# Shaping a nanobody for a winged helix-turn-helix transcriptional regulator

The surface covered by this nanobody is a mostly helical face of a winged helix-turn-helix transcriptional regulator, where hydrophobic side chains lie among charged ones. All structures and outcomes here are model predictions, so experiments could show something different.

Target: MVDRLANQVDKEARDLAVLRAVVAEGPIGIVRLSDRTDLPEHKVRYSLRMLENDGLVQPTPSGAVPADDIEDQVAAIDDGIDRLIDRIRSMQDVL

Starting nanobody: QVQLQESGGGLVQAGGSLRLSCAAAGRTLILYDVGWFRQAPGKEREFVGTMEFLGRSTYYADSVKGRFIISRDNAKNTVYLQMNSLKPEDTAVYYCAAIHFLSVKAGEYDYWGQGTQVTVSS

Predicted structure:
């Protein structure tokens, strides 16, 4: 159970690292993202799929770009991380 | 909004060490790049070092590389600058600054502390 939670945190951290690279250098493809994030290409591809599903990036013929409303989503990302931290702390209190 | 407060400055002899703190309120710094800057009297503010969001990487000016170390304590929402082997030319007001990792204004920091004085005597 603790190992599954740690794995989920690692996945979120990878998604955020990919997102930063897309915001900083987009349009950007998988090979360059792999280089910028020091992640294998298959993990970059998975992260881009998750970010697209969340509405944070969009595919284009030249590579991934940030969603048009990325600045509006900054507060939502921050709030999501705060809620995640609070939920984890609540589990610690039960233990 | 993020509010930053530096502390830990003071007077120290050359060769000594100090640790500066940058405590944040309003938001956790975990999703922010946090930089340290310094300004000596009559000089331009200069870059000292930065820690990327999530603590992914640290980067230092050549003048401090190997002597200064940035770290953080997420439980206290605080970023530190450990300054070792201090020299008189390190004398300055030290500032911490933060910018959200999704900012489109590359190279600029949005939030600044008010600074803490570090004085290194001969």
């Amino acid at each position: 159970m603790v190992d599954r939670l740690a794995n989920q945190v690692d996945k979120e951290a990878r998604d955020l690292a990919v997102l930063r690279a897309v915001v900083a250098e987009g349009p950007i493809g998988i090979v360059r993202l792999s280089d910028r994030t020091d992640l294998p290409e298959h993990k970059v591809r998975y992260s881009l799929r998750m970010l697209e599903n969340d509405g944070l990036v969009q595919p284009t013929p030249s590579g991934a770009v940030p969603a048009d409303d990325i600045e509006d989503q900054v507060a939502a990302i921050d709030d999501g991380i705060d809620r995640l931290i609070d939920r984890i702390r609540s589990m610690q209190d039960v233990l | 909004q993020v509010q930053l407060q530096e502390s830990g400055g003071g007077l120290v002899q050359a060769g000594g060490s100090l640790r500066l703190s940058c405590a944040a309120a309003g938001r956790t710094l975990i999703l922010y790049d946090v930089g340290w800057f310094r300004q000596a009297p009559g000089k331009e503010r200069e870059f000292v070092g930065t820690m990327e969001f999530l603590g992914r990487s640290t980067y230092y000016a050549d003048s401090v590389k190997g002597r200064f170390i940035i770290s953080r304590d997420n439980a206290k929402n605080t970023v530190y600058l450990q300054m070792n082997s201090l020299k008189p030319e390190d004398t300055a007001v030290y500032y911490c600054a933060a910018i959200h990792f999704l900012s489109v204004k590359a190279g600029e920091y949005d939030y600044w502390g008010q600074g803490t004085q570090v004085t290194v005597s001969s």

Residues are numbered sequentially along each chain, without an antibody numbering scheme. Every swap is in the binder, and each variant is compared with the parent sequence, the best design up to that point.

## F53M+L54A

Q: How does F53M+L54A look for binding?

A: Poor; predicted binding deteriorates. In the parent's CDR2, Phe53 rests on target Leu16, Ala17 and Arg20, and Leu54 on Ala13. Shrinking both may leave too little contact, but the variant has no reliable pose to confirm this.

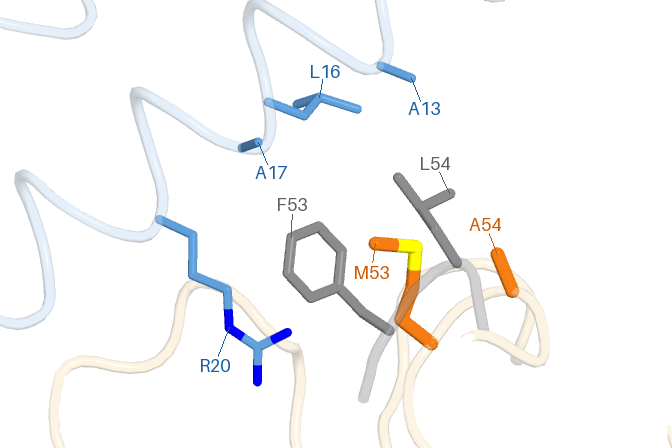
F53M+L54A beside target Ala13, Leu16, Ala17 and Arg20, with old side chains gray, new ones orange and target residues blue. Each close-up shows one of several predicted models, with close polar atoms joined by dashes; some don't hold up in repeat predictions, and the text doesn't count them.

## E52F+K105R

Q: Is E52F+K105R predicted to bind more tightly or more loosely than the parent?

A: More loosely, by prediction. Neither Glu52 in CDR2 nor Lys105 in CDR3 holds a steady target contact in the parent, so contacts do not explain the loss.

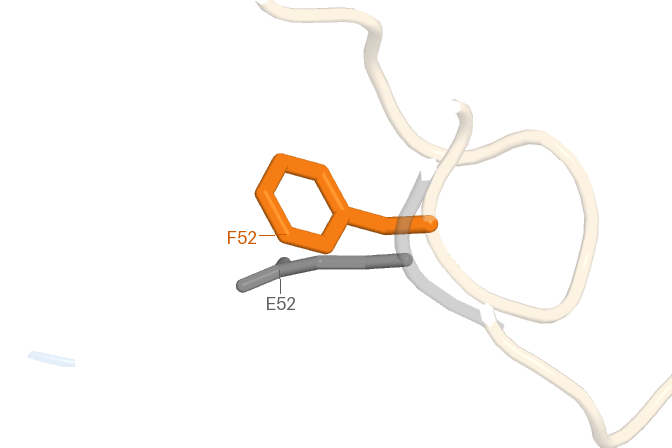
E52F, with no target residue close enough to draw.

## L31I+F53Y

Q: Is binding better after L31I+F53Y, or not?

A: Not; it is predicted to be worse. Leu31 in CDR1 lies against target Ile81, and Phe53 covers Leu16, Ala17 and Arg20. Isoleucine's earlier branch or tyrosine's hydroxyl could disturb this largely nonpolar packing.

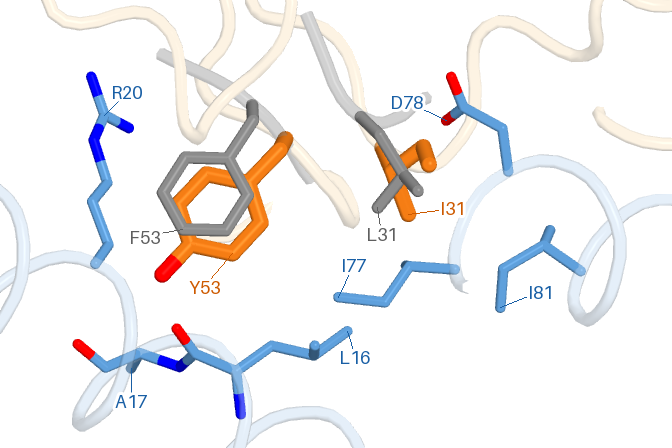
L31I+F53Y near target Leu16, Arg20 and Ile81.

## L54Y+F101D

Q: Would ordering L54Y+F101D give me a better binder?

A: No, a worse one is expected. Leu54 meets target Ala13, while Phe101 in CDR3 lies on Leu16 and Arg20. Aspartate probably brings charge into a hydrophobic spot, though the bulkier Tyr54 may share the blame.

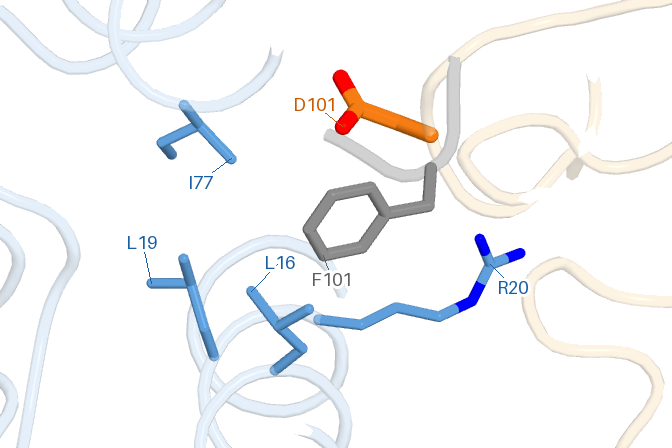
F101D on the parent's pose, near target Leu16, Leu19, Arg20 and Ile77.

## L31A+D33L

Q: How does L31A+D33L look for binding?

A: Poor; modelled binding declines. Alanine trims the side chain that reaches target Ile81, and leucine cannot reproduce the salt bridge from CDR1 Asp33 to target Arg20. Either loss could matter.

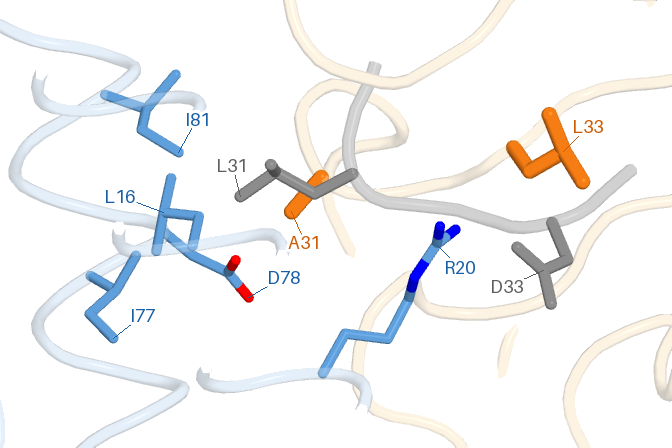
L31A+D33L near target Leu16, Arg20 and Ile81.

## Y32W+L102W

Q: Does Y32W+L102W bind more tightly or more loosely?

A: More loosely, the prediction says. Tyr32 in CDR1 only grazes target Asp78, but Leu102 in CDR3 nestles against Leu19, Val23 and Val74. Tryptophan may be too large there; the variant cannot be placed reliably enough to tell.

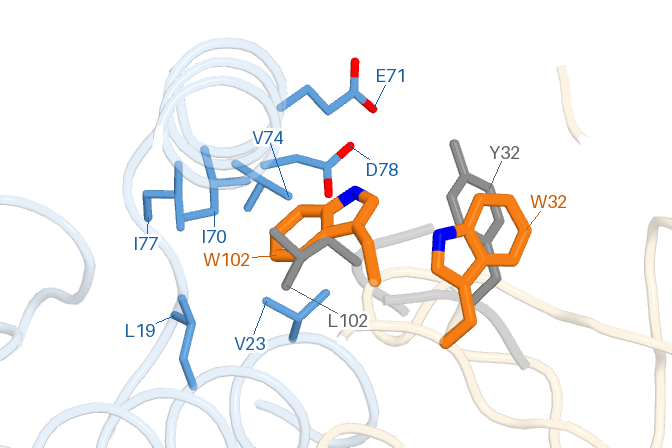
Y32W+L102W near target Leu19, Val23, Val74 and Asp78.

## T28S+L54V

Q: Is binding better after T28S+L54V, or not?

A: Not better; predicted binding is about the same. Thr28 in CDR1 touches target Ile85, and Leu54 touches Ala13. Each swap removes a carbon, which these sites seem to tolerate, although the new pose is uncertain. The starting design remains the parent.

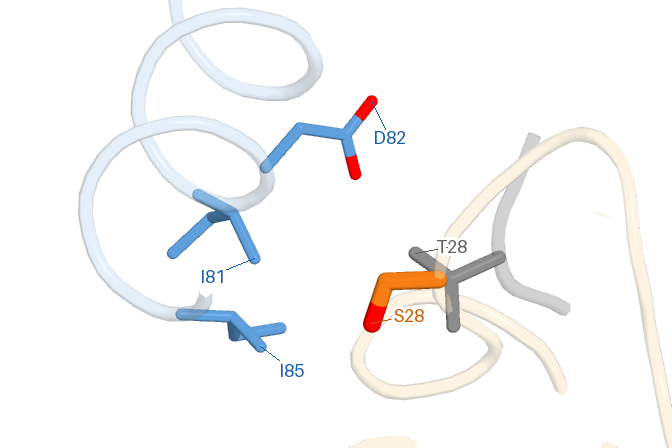
T28S beside target Ile81, Asp82 and Ile85.

## L54A+R56Y

Q: Would ordering L54A+R56Y give me a better binder?

A: Yes, a better one is predicted. Ala54 merely brushes target Val9, Asp10 and Ala13. In the same loop, Arg56 lay on Ala17, whereas Tyr56 covers both Ala13 and Ala17. A flat ring plausibly suits these small helix residues, and a smaller neighbor may give it room.

Elsewhere, binder Thr28 gains a hydrogen bond to target Asp82, Ile30 meets Ile81, and Glu52 forms a salt bridge with Arg20, while His100 leaves Val74. This variant becomes the parent sequence.

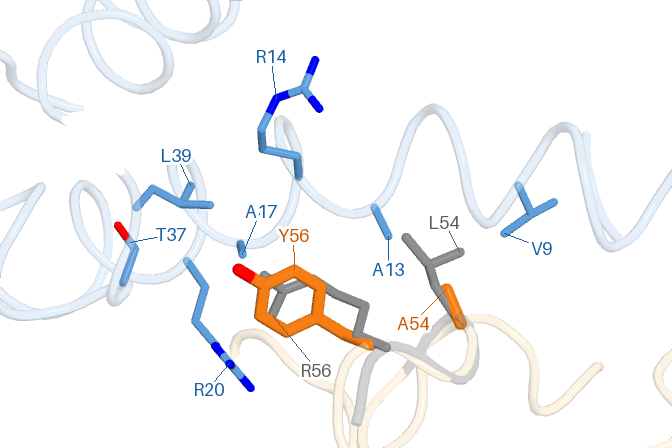
L54A+R56Y near target Val9, Ala13 and Ala17, with the old binder laid onto the new pose.

## E52F+I99R

Q: How does E52F+I99R look for binding?

A: Poor; computed binding weakens. Phenylalanine removes Glu52's new salt bridge to target Arg20. Ile99 in CDR3 has no lasting target contact, but arginine there might unsettle the loop, so the cause stays open.

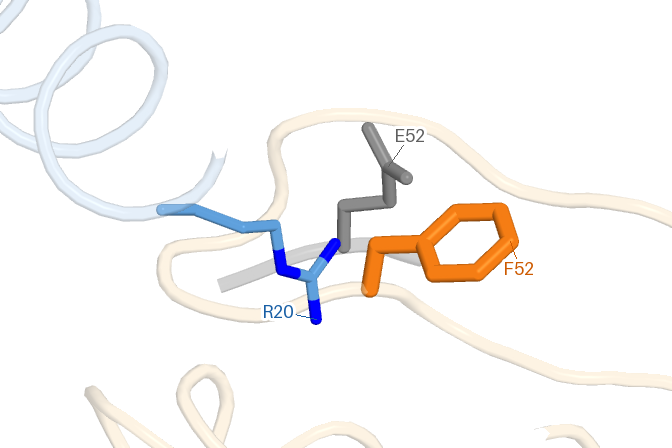
E52F beside target Arg20.

## E52F+S57Q

Q: Does E52F+S57Q bind more tightly or more loosely?

A: More loosely, by prediction. The salt bridge from Glu52 to target Arg20 again goes. Ser57 in CDR2 makes no steady contact, and with the pose unresolved there is no sign that glutamine compensates in this parent.

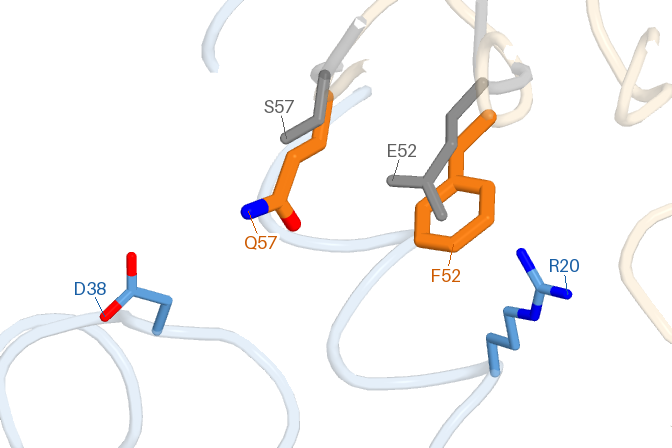
E52F+S57Q near target Arg20 and Asp38.

## R27N+I30R

Q: Is binding better after R27N+I30R, or not?

A: Not; it is predicted to be far worse. In CDR1, Arg27 forms salt bridges with target Asp79 and Asp82, and Ile30 sits against Val9 and Ile81. The swaps take positive charge from an acidic patch and put it on a hydrophobic one, both likely mismatches.

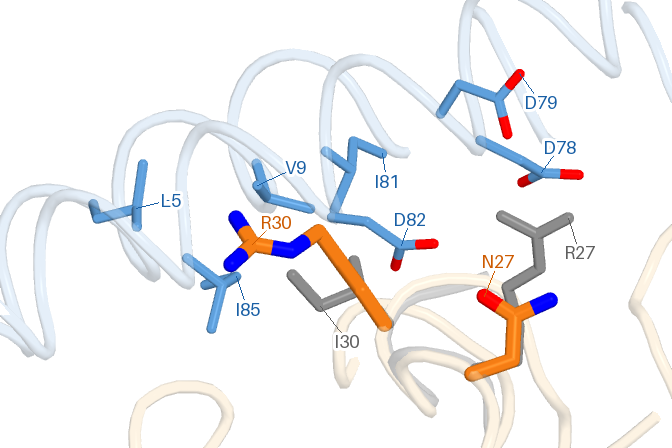
R27N+I30R on the parent's pose, near target Val9, Asp79, Ile81 and Asp82.

## F53M+F101L

Q: Would ordering F53M+F101L give me a better binder?

A: Yes, a far better one is expected. Met53 keeps Phe53's contacts with target Leu16 and Arg20 but gives up Ala17. Where Phe101 lay on Leu16 and Arg20, Leu101 fits among Leu19, Arg20, Val23 and Val74. Aliphatic chains may settle between these helices more easily than rigid rings, though neither swap is tested alone.

Binder Leu31 also gains target Leu16 and Ile77, and Glu52 now lies against Arg20. Leu102 loses Arg20 and Val23, and framework Ala75 loses a backbone hydrogen bond to Arg89. Both swaps are carried forward. Each half of the unfavorable F53M+L54A pair is now in the parent, so context evidently matters.

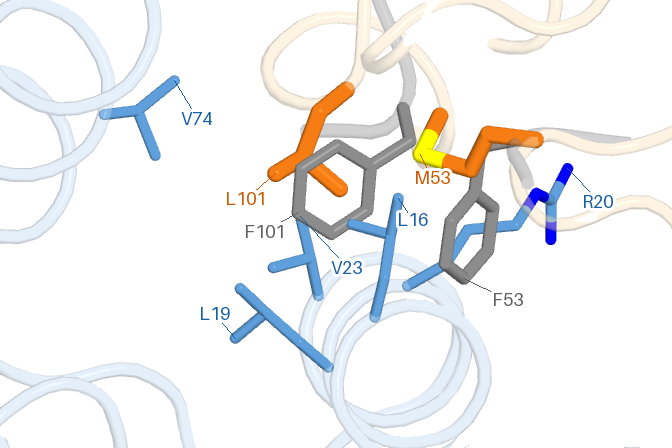
F53M+F101L near target Leu16, Leu19, Arg20, Val23 and Val74, with the old binder laid onto the new pose.

## Y56H+L101V

Q: How does Y56H+L101V look for binding?

A: Very poor; predicted binding falls sharply. In this parent, Tyr56 spreads over target Ala13, Arg14, Ala17 and Leu39, and Leu101 reaches Leu19, Arg20, Val23 and Val74. The smaller, more polar histidine and the shorter valine probably cover less of these surfaces.

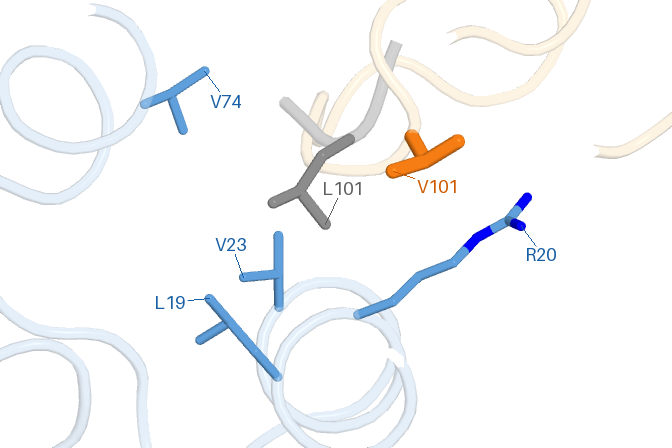
L101V beside target Leu19, Arg20, Val23 and Val74.

## Y59L+L101E

Q: Does Y59L+L101E bind more tightly or more loosely?

A: Far more loosely, by prediction. Tyr59 in CDR2 has no steady target contact, making Glu101 the likelier cause. As with aspartate, target Arg20 nearby seems unable to offset a charge placed among Leu19, Val23 and Val74.

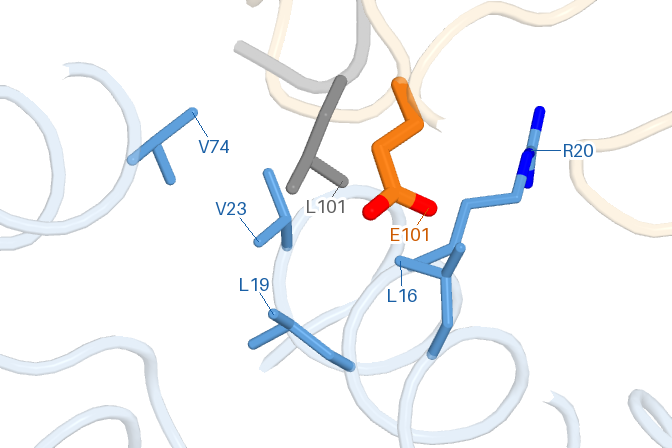
L101E on the parent's pose, near target Leu19, Arg20, Val23 and Val74.

## R27I+L102Y

Q: Is binding better after R27I+L102Y, or not?

A: Not; modelled binding is far worse. Isoleucine forfeits Arg27's salt bridges to target Asp78, Asp79 and Asp82. Leu102 now rests on Ile70, Glu71 and Val74, where tyrosine may be too bulky.

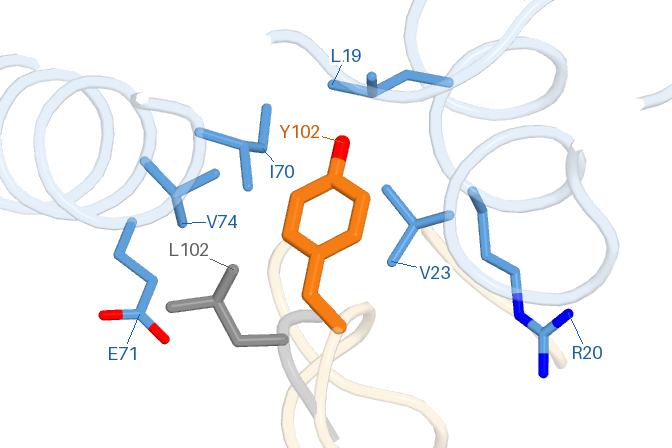
L102Y on the parent's pose, near target Ile70, Glu71 and Val74.

## D33M+E52W

Q: Would ordering D33M+E52W give me a better binder?

A: No, a far worse one is predicted. Asp33 and Glu52 both form salt bridges with target Arg20. Replacing both presumably leaves that arginine without a countercharge, and tryptophan may also crowd it.

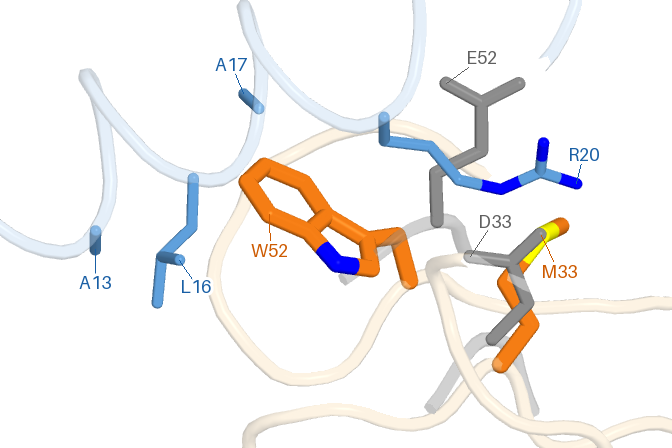
D33M+E52W near target Leu16, Ala17 and Arg20.

## E52F+S57Q on the current parent

Q: How does E52F+S57Q look for binding now?

A: Promising: predicted binding improves. Phe52 gives up the salt bridge but still lies against target Arg20, which keeps Asp33 as its partner. Ser57 only skimmed target Arg36; the longer Gln57 hydrogen-bonds to that residue's backbone and rests on Thr37. Binder Ala75 regains its backbone hydrogen bond to Arg89.

The same pair fared worse before F53M+F101L, which may have seated the binder so that glutamine can reach. This variant becomes the parent sequence.

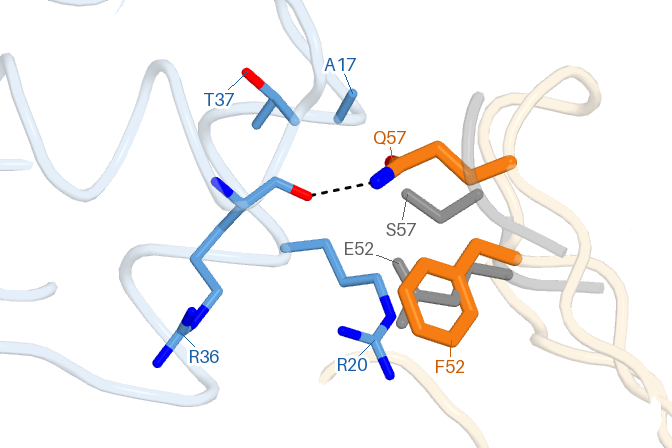
E52F+S57Q near target Arg20, Arg36 and Thr37.

## A54L+Y56G

Q: Does A54L+Y56G bind more tightly or more loosely?

A: Far more loosely, the prediction says. Ala54 and Tyr56 both sit on target Ala17. Glycine removes the ring and may slacken CDR2, while the restored leucine may no longer fit.

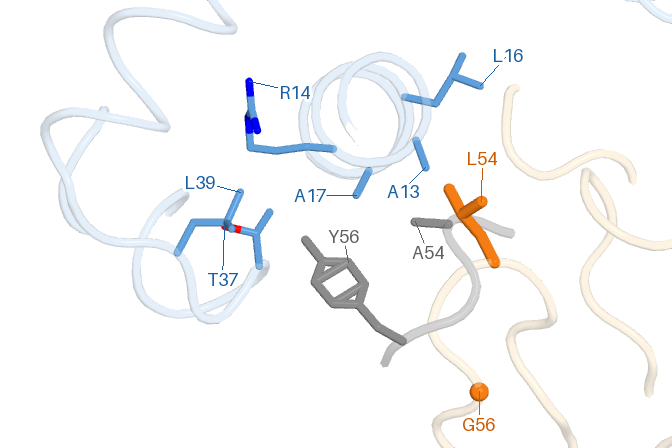
A54L+Y56G near target Ala13, Arg14 and Ala17.

## What this target wants from a binder

The best design carries E52F+F53M+L54A+Y56 in CDR2 along with Gln57 and, in CDR3, Leu101; in full, its swaps are E52F+F53M+L54A+R56Y+S57Q+F101L. It is predicted to bind far better than the start, with a confidently modelled interface.

Final nanobody: QVQLQESGGGLVQAGGSLRLSCAAAGRTLILYDVGWFRQAPGKEREFVGTMFMAGYQTYYADSVKGRFIISRDNAKNTVYLQMNSLKPEDTAVYYCAAIHLLSVKAGEYDYWGQGTQVTVSS

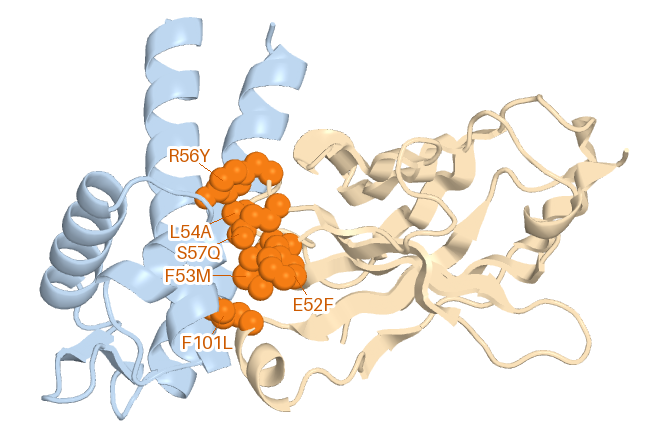
The final complex, with the target pale blue, the binder pale orange and side chains that differ from the start as orange spheres.

Because swaps come in pairs, preferences at single positions are inferences. The predictions favor medium-sized aliphatic side chains on the target's hydrophobic surface: binder Leu101 against Leu19, Val23 and Val74, Leu102 against Ile70 and Val74, Ile30 and Leu31 against Ile81, and Met53 against Leu16. A small Ala54 and an aromatic Tyr56 together suit target Ala17.

They also favor matched charges and hydrogen bonds. Binder Arg27 pairs with target Asp79 and Asp82, Thr28 bonds to Asp82, and His100 to Asp78. Target Arg20 takes a salt bridge from Asp33 and, once Met53 and Leu101 are present, suits Phe52 alongside it, paired with a Gln57 that reaches the Arg36 backbone.

The predictions disfavor variants with an acid or a short valine at binder position 101, a large ring at 102, arginine at 30, histidine or glycine at 56, or no charge at 27 or 33.